Fitting a helical minibinder to intracellular protease 1

This site on intracellular protease 1 mixes aromatic rings with lysines, arginines and an aspartate. A binder has to cover the greasy surface while giving the neighbouring charges either a partner or access to water.

The target sequence: MKKIAALIDNLFEEMELLYPVFRLQEEGHQITLVGPADNTTYKGKNGYSYKSQICYKTLKAKDFDAILIPGGFAPDRFRRIPEVLTCVREMDQVKKPIAFICHGGWVPISAKILQGKKATGTSAIKDDLENAGAIWIDEPVVIDGHLISSRTPVDLPQFGRAIVEALR

The starting binder, 84 residues long: GFQEEAPTLLLEFLKGLEKSPEATKKAWKKFKKEAKKYLSKKQIKELDKIRKEIQKKFDKTGNLDKVVTLAQDFLYKIEEFLKQ

Computed backbone of the complex, before any changes:
């Protein structure tokens, strides 16, 4: 049983968050939803709502085995939060799985962990990834050590499988 | 409260951009009608500046992925106003 932090904020992409969350819960893992405030409902970009459990300010890398970063509009908020960036950098340092999809790649970009690393995302952030030093790969899932990235919801089966494998 | 409704109302505006000028105007009118219950005229005018930037960027690109930052700036501004 592993402990996974999953980020949530206004206008998140519901499938990119909830599919991996449910898939990992099915494997027997513990998911903690982390957002701006404790126990608070956030509305996704397609209208479905989900609740955070803890806030960004209490997010600590040492409490989790992995972090899940969904896309949508939410990553622009995630990447502005010092506690999120510190958590991602600390997980990178100890090689804990960091899974990001779509615009979720903005977070590891801002954490400055992608120099020389293979990654993918939505095409809208390809230039951002490359300017951050990443090697862009246009595939359903890109795995570079503990870094797992995918592009859009069509890639979710491959994304979920990769995260499950990384947490075995 | 308005903090919970604002993302939904903004999303209606964003979806309106993809549909038609008429849908866009209707969604913004609906936003302002709700916002007036909680925010001052000056605060709503500040939000309208960001809305105009969103409109301009969408008119130029045709792509909602290009307005993500502006959309979050809009919601952040609302959070700031509601804390006062």
């Amino acid at each position: 049983m592993k402990k996974i932090a999953a980020l949530i904020d206004n206008l998140f992409e519901e499938m990119e968050l909830l599919y991996p969350v449910f898939r990992l819960q099915e494997e027997g893992h513990q998911i903690t939803l982390v957002g701006p405030a404790d126990n608070t409902t956030y509305k996704g970009k397609n209208g479905y709502s989900y609740k955070s459990q803890i806030c960004y300010k209490t997010l600590k890398a040492k409490d989790f085995d992995a972090i899940l970063i969904p896309g949508g509009f939410a990553p622009d908020r995630f990447r502005r939060i010092p506690e999120v960036l510190t958590c991602v950098r600390e997980m990178d340092q100890v090689k804990k799985p960091i899974a990001f999809i779509c615009h979720g790649g903005w977070v590891p970009i801002s954490a400055k962990i992608l120099q020389g690393k293979k990654a993918t995302g939505t095409s809208a952030i390809k230039d951002d990834l490359e300017n951050a030093g990443a090697i862009w790969i246009d595939e359903p899932v890109v795995i570079d050590g503990h870094l797992i990235s995918s592009r859009t919801p069509v890639d979710l089966p491959q994304f979920g499988r990769a995260i499950v494998e990384a947490l075995r | 409260g308005f903090q919970e409704e604002a993302p939904t109302l903004l999303l209606e505006f964003l979806k309106g951009l993809e549909k038609s000028p008429e849908a866009t105007k209707k969604a913004w009118k609906k936003f302002k009608k709700e916002a007036k219950k909680y925010l001052s005229k000056k605060q709503i005018k500040e939000l309208d500046k960001i809305r105009k930037e969103i409109q301009k960027k969408f008119d130029k690109t045709g792509n909602l992925d290009k307005v993500v930052t502006l959309a979050q700036d809009f919601l952040y501004k609302i959070e700031e106003f509601l804390k006062q």

Every structure and binding outcome here is a computer prediction, not a measurement. Each variant is built from and compared with the parent, the best design so far.

Is V68L+T69D predicted to strengthen binding?

Result: No, predicted binding gets much weaker. In the parent's fourth helix, V68 rests on target F73 and W106, and T69 hydrogen-bonds to target D76. The variant has no reliable pose, but leucine may crowd the rings, and aspartate may repel target D76.

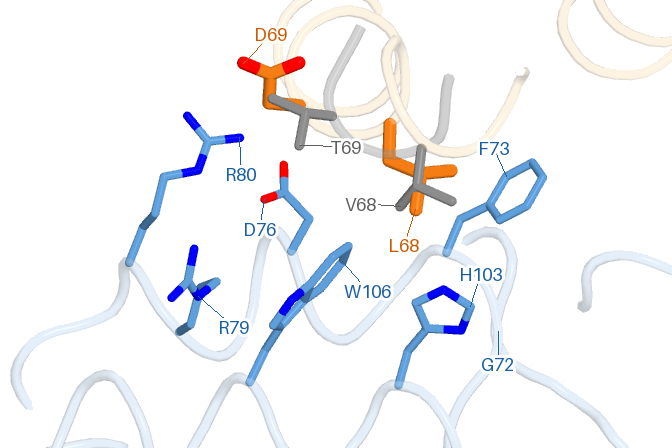
V68L+T69D near target F73, D76 and W106, with old side chains gray, new ones orange and target residues blue. Each close-up shows one of several predicted models, with close polar atoms joined by dashes; the description keeps to bonds found in a majority of the models.

Is V68L+T69E likely to hurt the interaction?

Result: Yes, it is expected to hurt badly. The binder's placement is again uncertain. Glutamate reaches further than aspartate but still brings negative charge toward target D76. Both variants contain V68L, so bulk and charge cannot be separated.

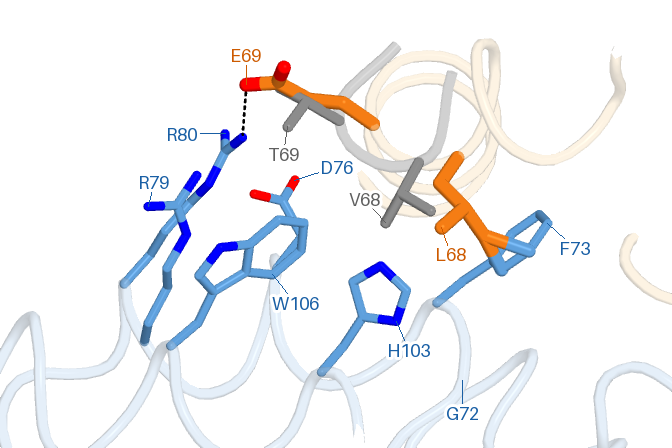
V68L+T69E near target F73, D76 and W106.

Is L11I+A71R a worse predicted binder than the parent?

Result: Yes, it is computed to be far worse. Binder L11, in the first helix, lies against target K45, and binder A71 against target F73. No dependable structure emerges, though a long, charged arginine plausibly fits poorly where a methyl group met the ring.

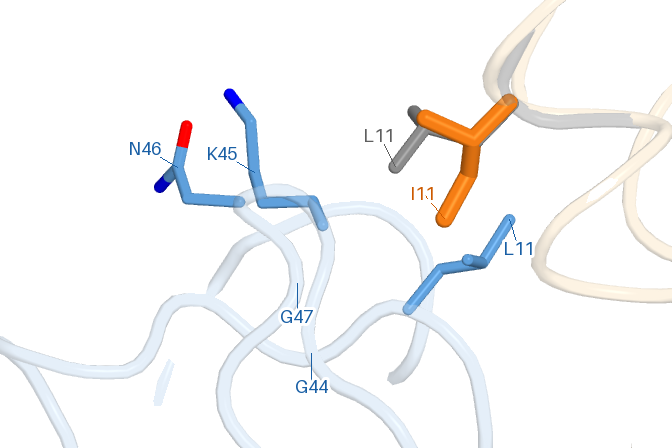
L11I, overlaid on the parent's pose, near target L11 and K45.

Does V68A+Y76Q strengthen modelled binding?

Result: No, predicted binding stays about the same, so the parent stays. A68 still touches target F73 and W106. Q76 hydrogen-bonds to target R80, replacing tyrosine's packing against target R77 and R80. Elsewhere, binder D65 gains a salt bridge to target K45, and binder V67 meets target F73 as binder L14 leaves it. These exchanges may cancel out.

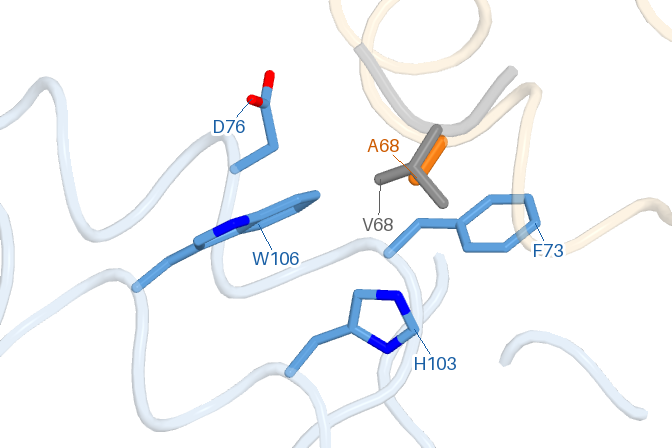
V68A near target F73 and W106.

Would K15R+L75H be expected to hurt the interaction?

Result: Yes, the computed interaction weakens. Binder K15 only grazes target K45, whereas binder L75 makes a hydrophobic contact with target L11. Polar histidine may suit that spot less well, but the variant's pose is too uncertain to tell.

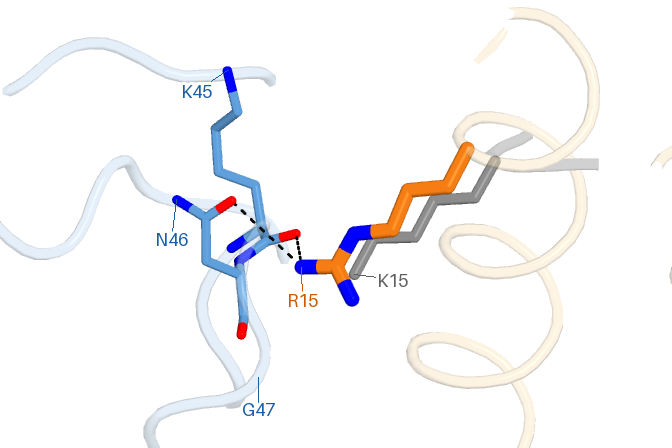
K15R near target K45, N46 and G47.

Is T69S+Q72F predicted to bind worse than the parent?

Result: Yes, modelled binding is worse. Binder Q72 hydrogen-bonds to the backbone of target N10 and F73, which a phenylalanine side chain cannot do. Serine could in principle keep threonine's bond to target D76. Without a trustworthy pose, the missing amide is only a suspect.

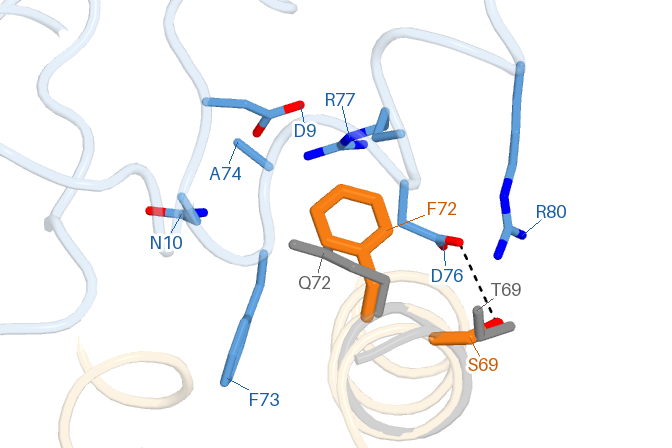
T69S+Q72F near target N10, F73 and D76.

Does L11H+L75V improve predicted binding?

Result: No, it is predicted to weaken. The parent's leucines lie against target K45 and L11, respectively. Histidine is more polar and valine shorter, so either might loosen the packing, although the variant cannot be placed with confidence.

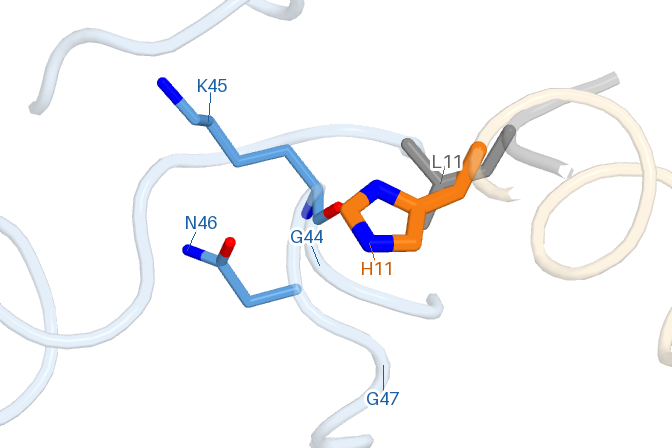
L11H near target G44, K45 and N46.

Is L11I+V68A likely to harm the interaction?

Result: No, it is predicted to help greatly, and this variant becomes the parent. I11 keeps the contact with target K45 and also reaches target L11, while A68 stays on target F73 and W106. Binder P7 now touches target K43, binder K15 hydrogen-bonds to the backbone of target N46, and binder D65 gains a backbone hydrogen bond with target H103.

Isoleucine's branching and alanine's small size may let the helices settle more snugly. Neither change is tested alone, and neither brought a gain with its earlier partner, so the credit goes to the pair.

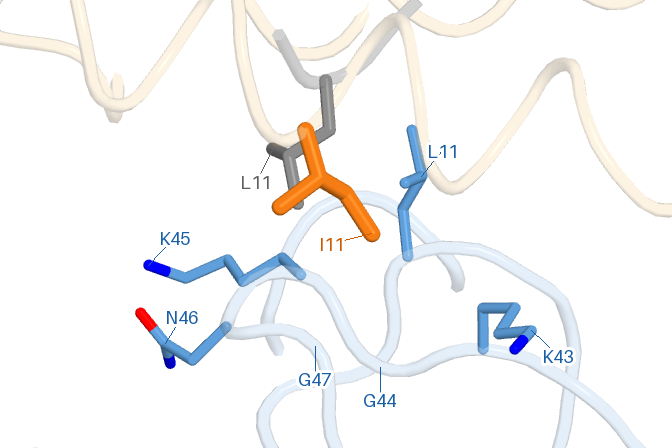
L11I near target L11, K43 and K45.

Is L64Y+D65A a worse predicted binder than this parent?

Result: Yes, it is computed to be much worse. In the loop before the fourth helix, Y64 leans on target F73, which leucine hardly reached. A65 touches target W106 but gives up aspartate's hydrogen bonds with target H103 and T122. Binder Q72 also loses its bond to target R77. The losses seem to outweigh the added packing and new hydrogen bonds elsewhere.

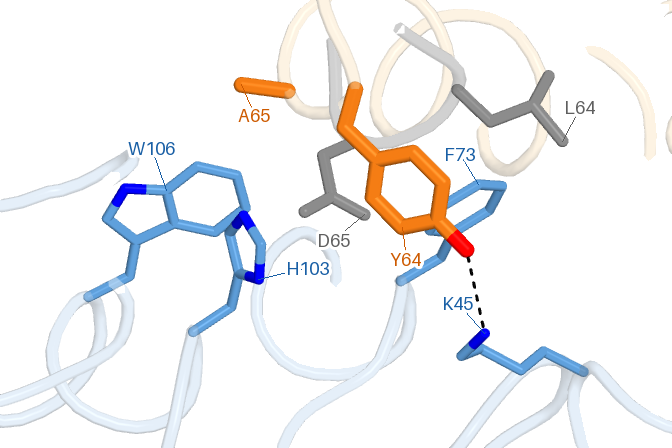
L64Y+D65A near target F73, H103 and W106, with the parent overlaid on the variant's pose.

Is D73A+E79L expected to strengthen binding?

Result: No, predicted binding falls sharply. In the parent, E79 forms a salt bridge with target R77, and D73 brushes target R80. No reliable pose is found, but removing both acids probably spoils the charge match with these arginines.

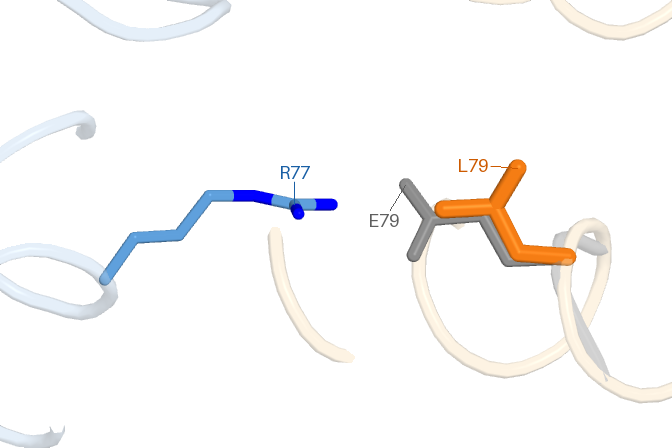
E79L, overlaid on the parent's pose, near target R77.

Is L70E+K77N likely to hurt the interaction?

Result: No, it is predicted to help, and both changes carry forward. Neither of these fourth-helix positions steadily touches the target, before or after. Binder T69 regains its hydrogen bond to target D76, while binder D65 and Y76 lose some packing. The contacts do not clearly explain the gain, though a more negative helix might suit the target's arginines.

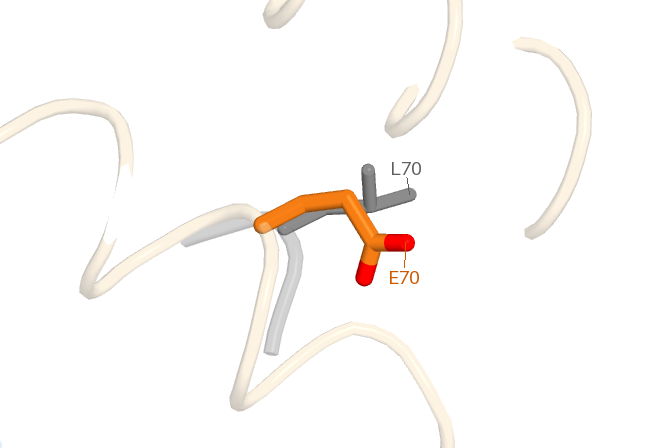
L70E, with no target residue close enough to draw.

Is G16A+Q72M modelled to bind worse than the new parent?

Result: Yes, predicted binding is far worse. Binder position 16 makes no lasting contact either way. M72 nestles among target L11, F73, A74 and D76, but loses glutamine's hydrogen bonds to target R77 and the backbone of target N10 and F73. Packing may be a poor substitute for those bonds, although G16A could contribute.

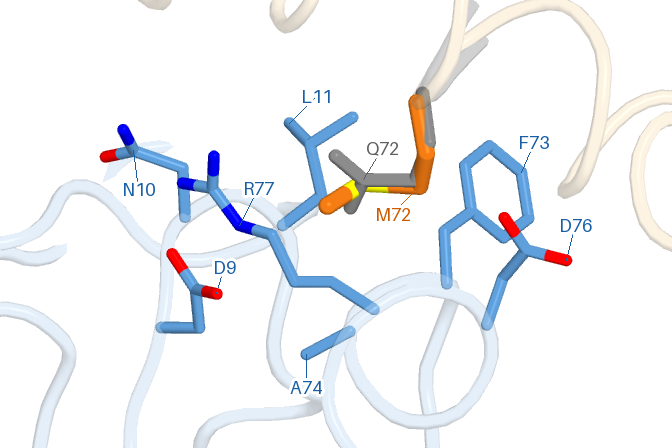
Q72M near target N10, F73 and R77.

Does E4D+Y76R strengthen computed binding?

Result: No, predicted binding is comparable, and the parent is kept. Either acid at binder position 4 only skims target K43. Where tyrosine had little contact, R76 forms a salt bridge with target D76 but also approaches target R77 and R80, so repulsion may offset the attraction.

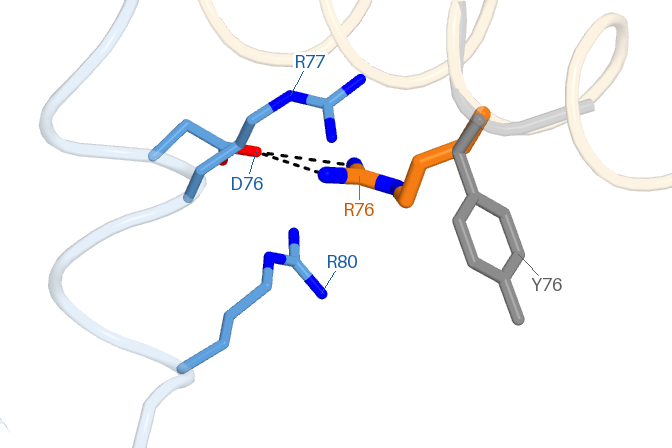
Y76R near target D76, R77 and R80.

Would K15R+D65N be expected to harm the interaction?

Result: Yes, the predicted loss is large. R15 keeps lysine's hydrogen bond to the backbone of target N46, and N65 keeps the backbone bond with target H103 while adding packing there. The contacts leave the drop unexplained, though losing the negative charge at binder position 65 is one possibility.

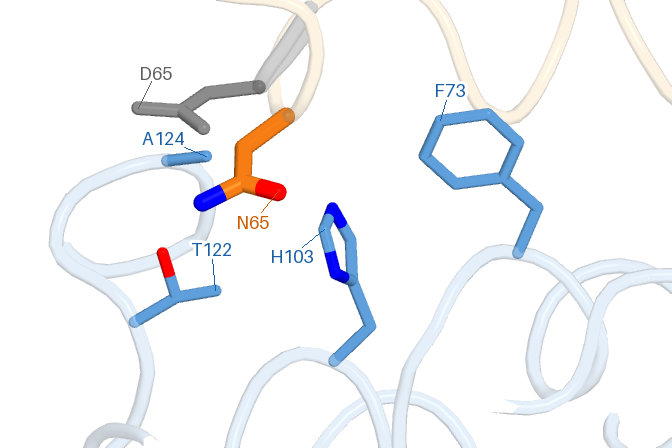
D65N near target H103, T122 and A124.

Is T8W+A68M a worse predicted binder than the parent?

Result: Yes, it is computed to be far worse. Binder T8 hydrogen-bonds to target K43, and binder A68 tucks against target F73 and W106. Both replacements are much bulkier and may hold the helices off the surface, though there is no dependable pose to check.

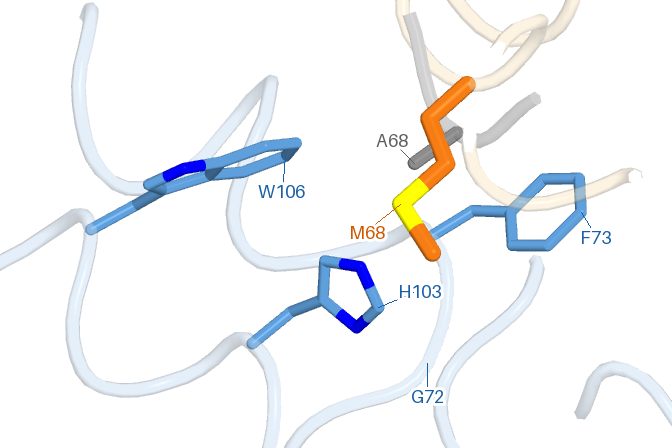
A68M near target F73, H103 and W106.

The best design overall is L11I+V68A+L70E+K77N, with a confidently modelled interface and far better predicted binding than the start.

Its sequence: GFQEEAPTLLIEFLKGLEKSPEATKKAWKKFKKEAKKYLSKKQIKELDKIRKEIQKKFDKTGNLDKVATEAQDFLYNIEEFLKQ

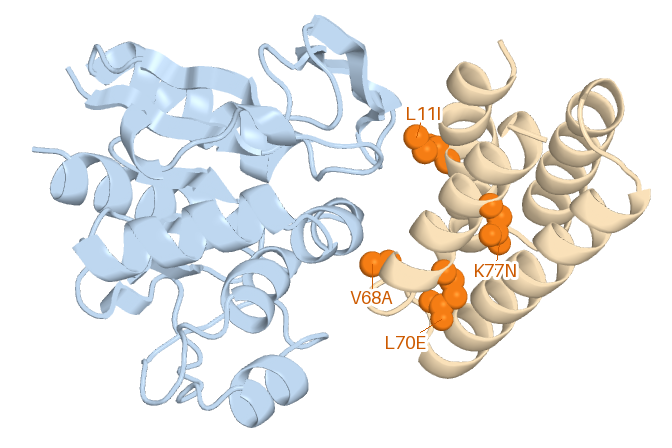
The final complex, with the target pale blue, the binder pale orange and side chains that differ from the start as orange spheres.

So what does this target want? The predictions favor small side chains, here alanines, at binder positions 68 and 71 against the aromatic patch of target F73 and W106. They favor aliphatic residues at binder positions 11 and 75 against target L11, particularly I11 paired with A68. Around that packing they favor hydrogen bonds from binder T8, K15, D65, T69 and Q72, and acids at binder positions 73 and 79 facing target R80 and R77. Binder E70 and N77 help together without direct contact.

The predictions disfavor variants with bulk at binder positions 8, 68 or 71, an acid at 69, a hydrophobic replacement for Q72, or the loss of the acids at 65, 73 and 79. Because every change came with a partner, each single-position preference remains an inference.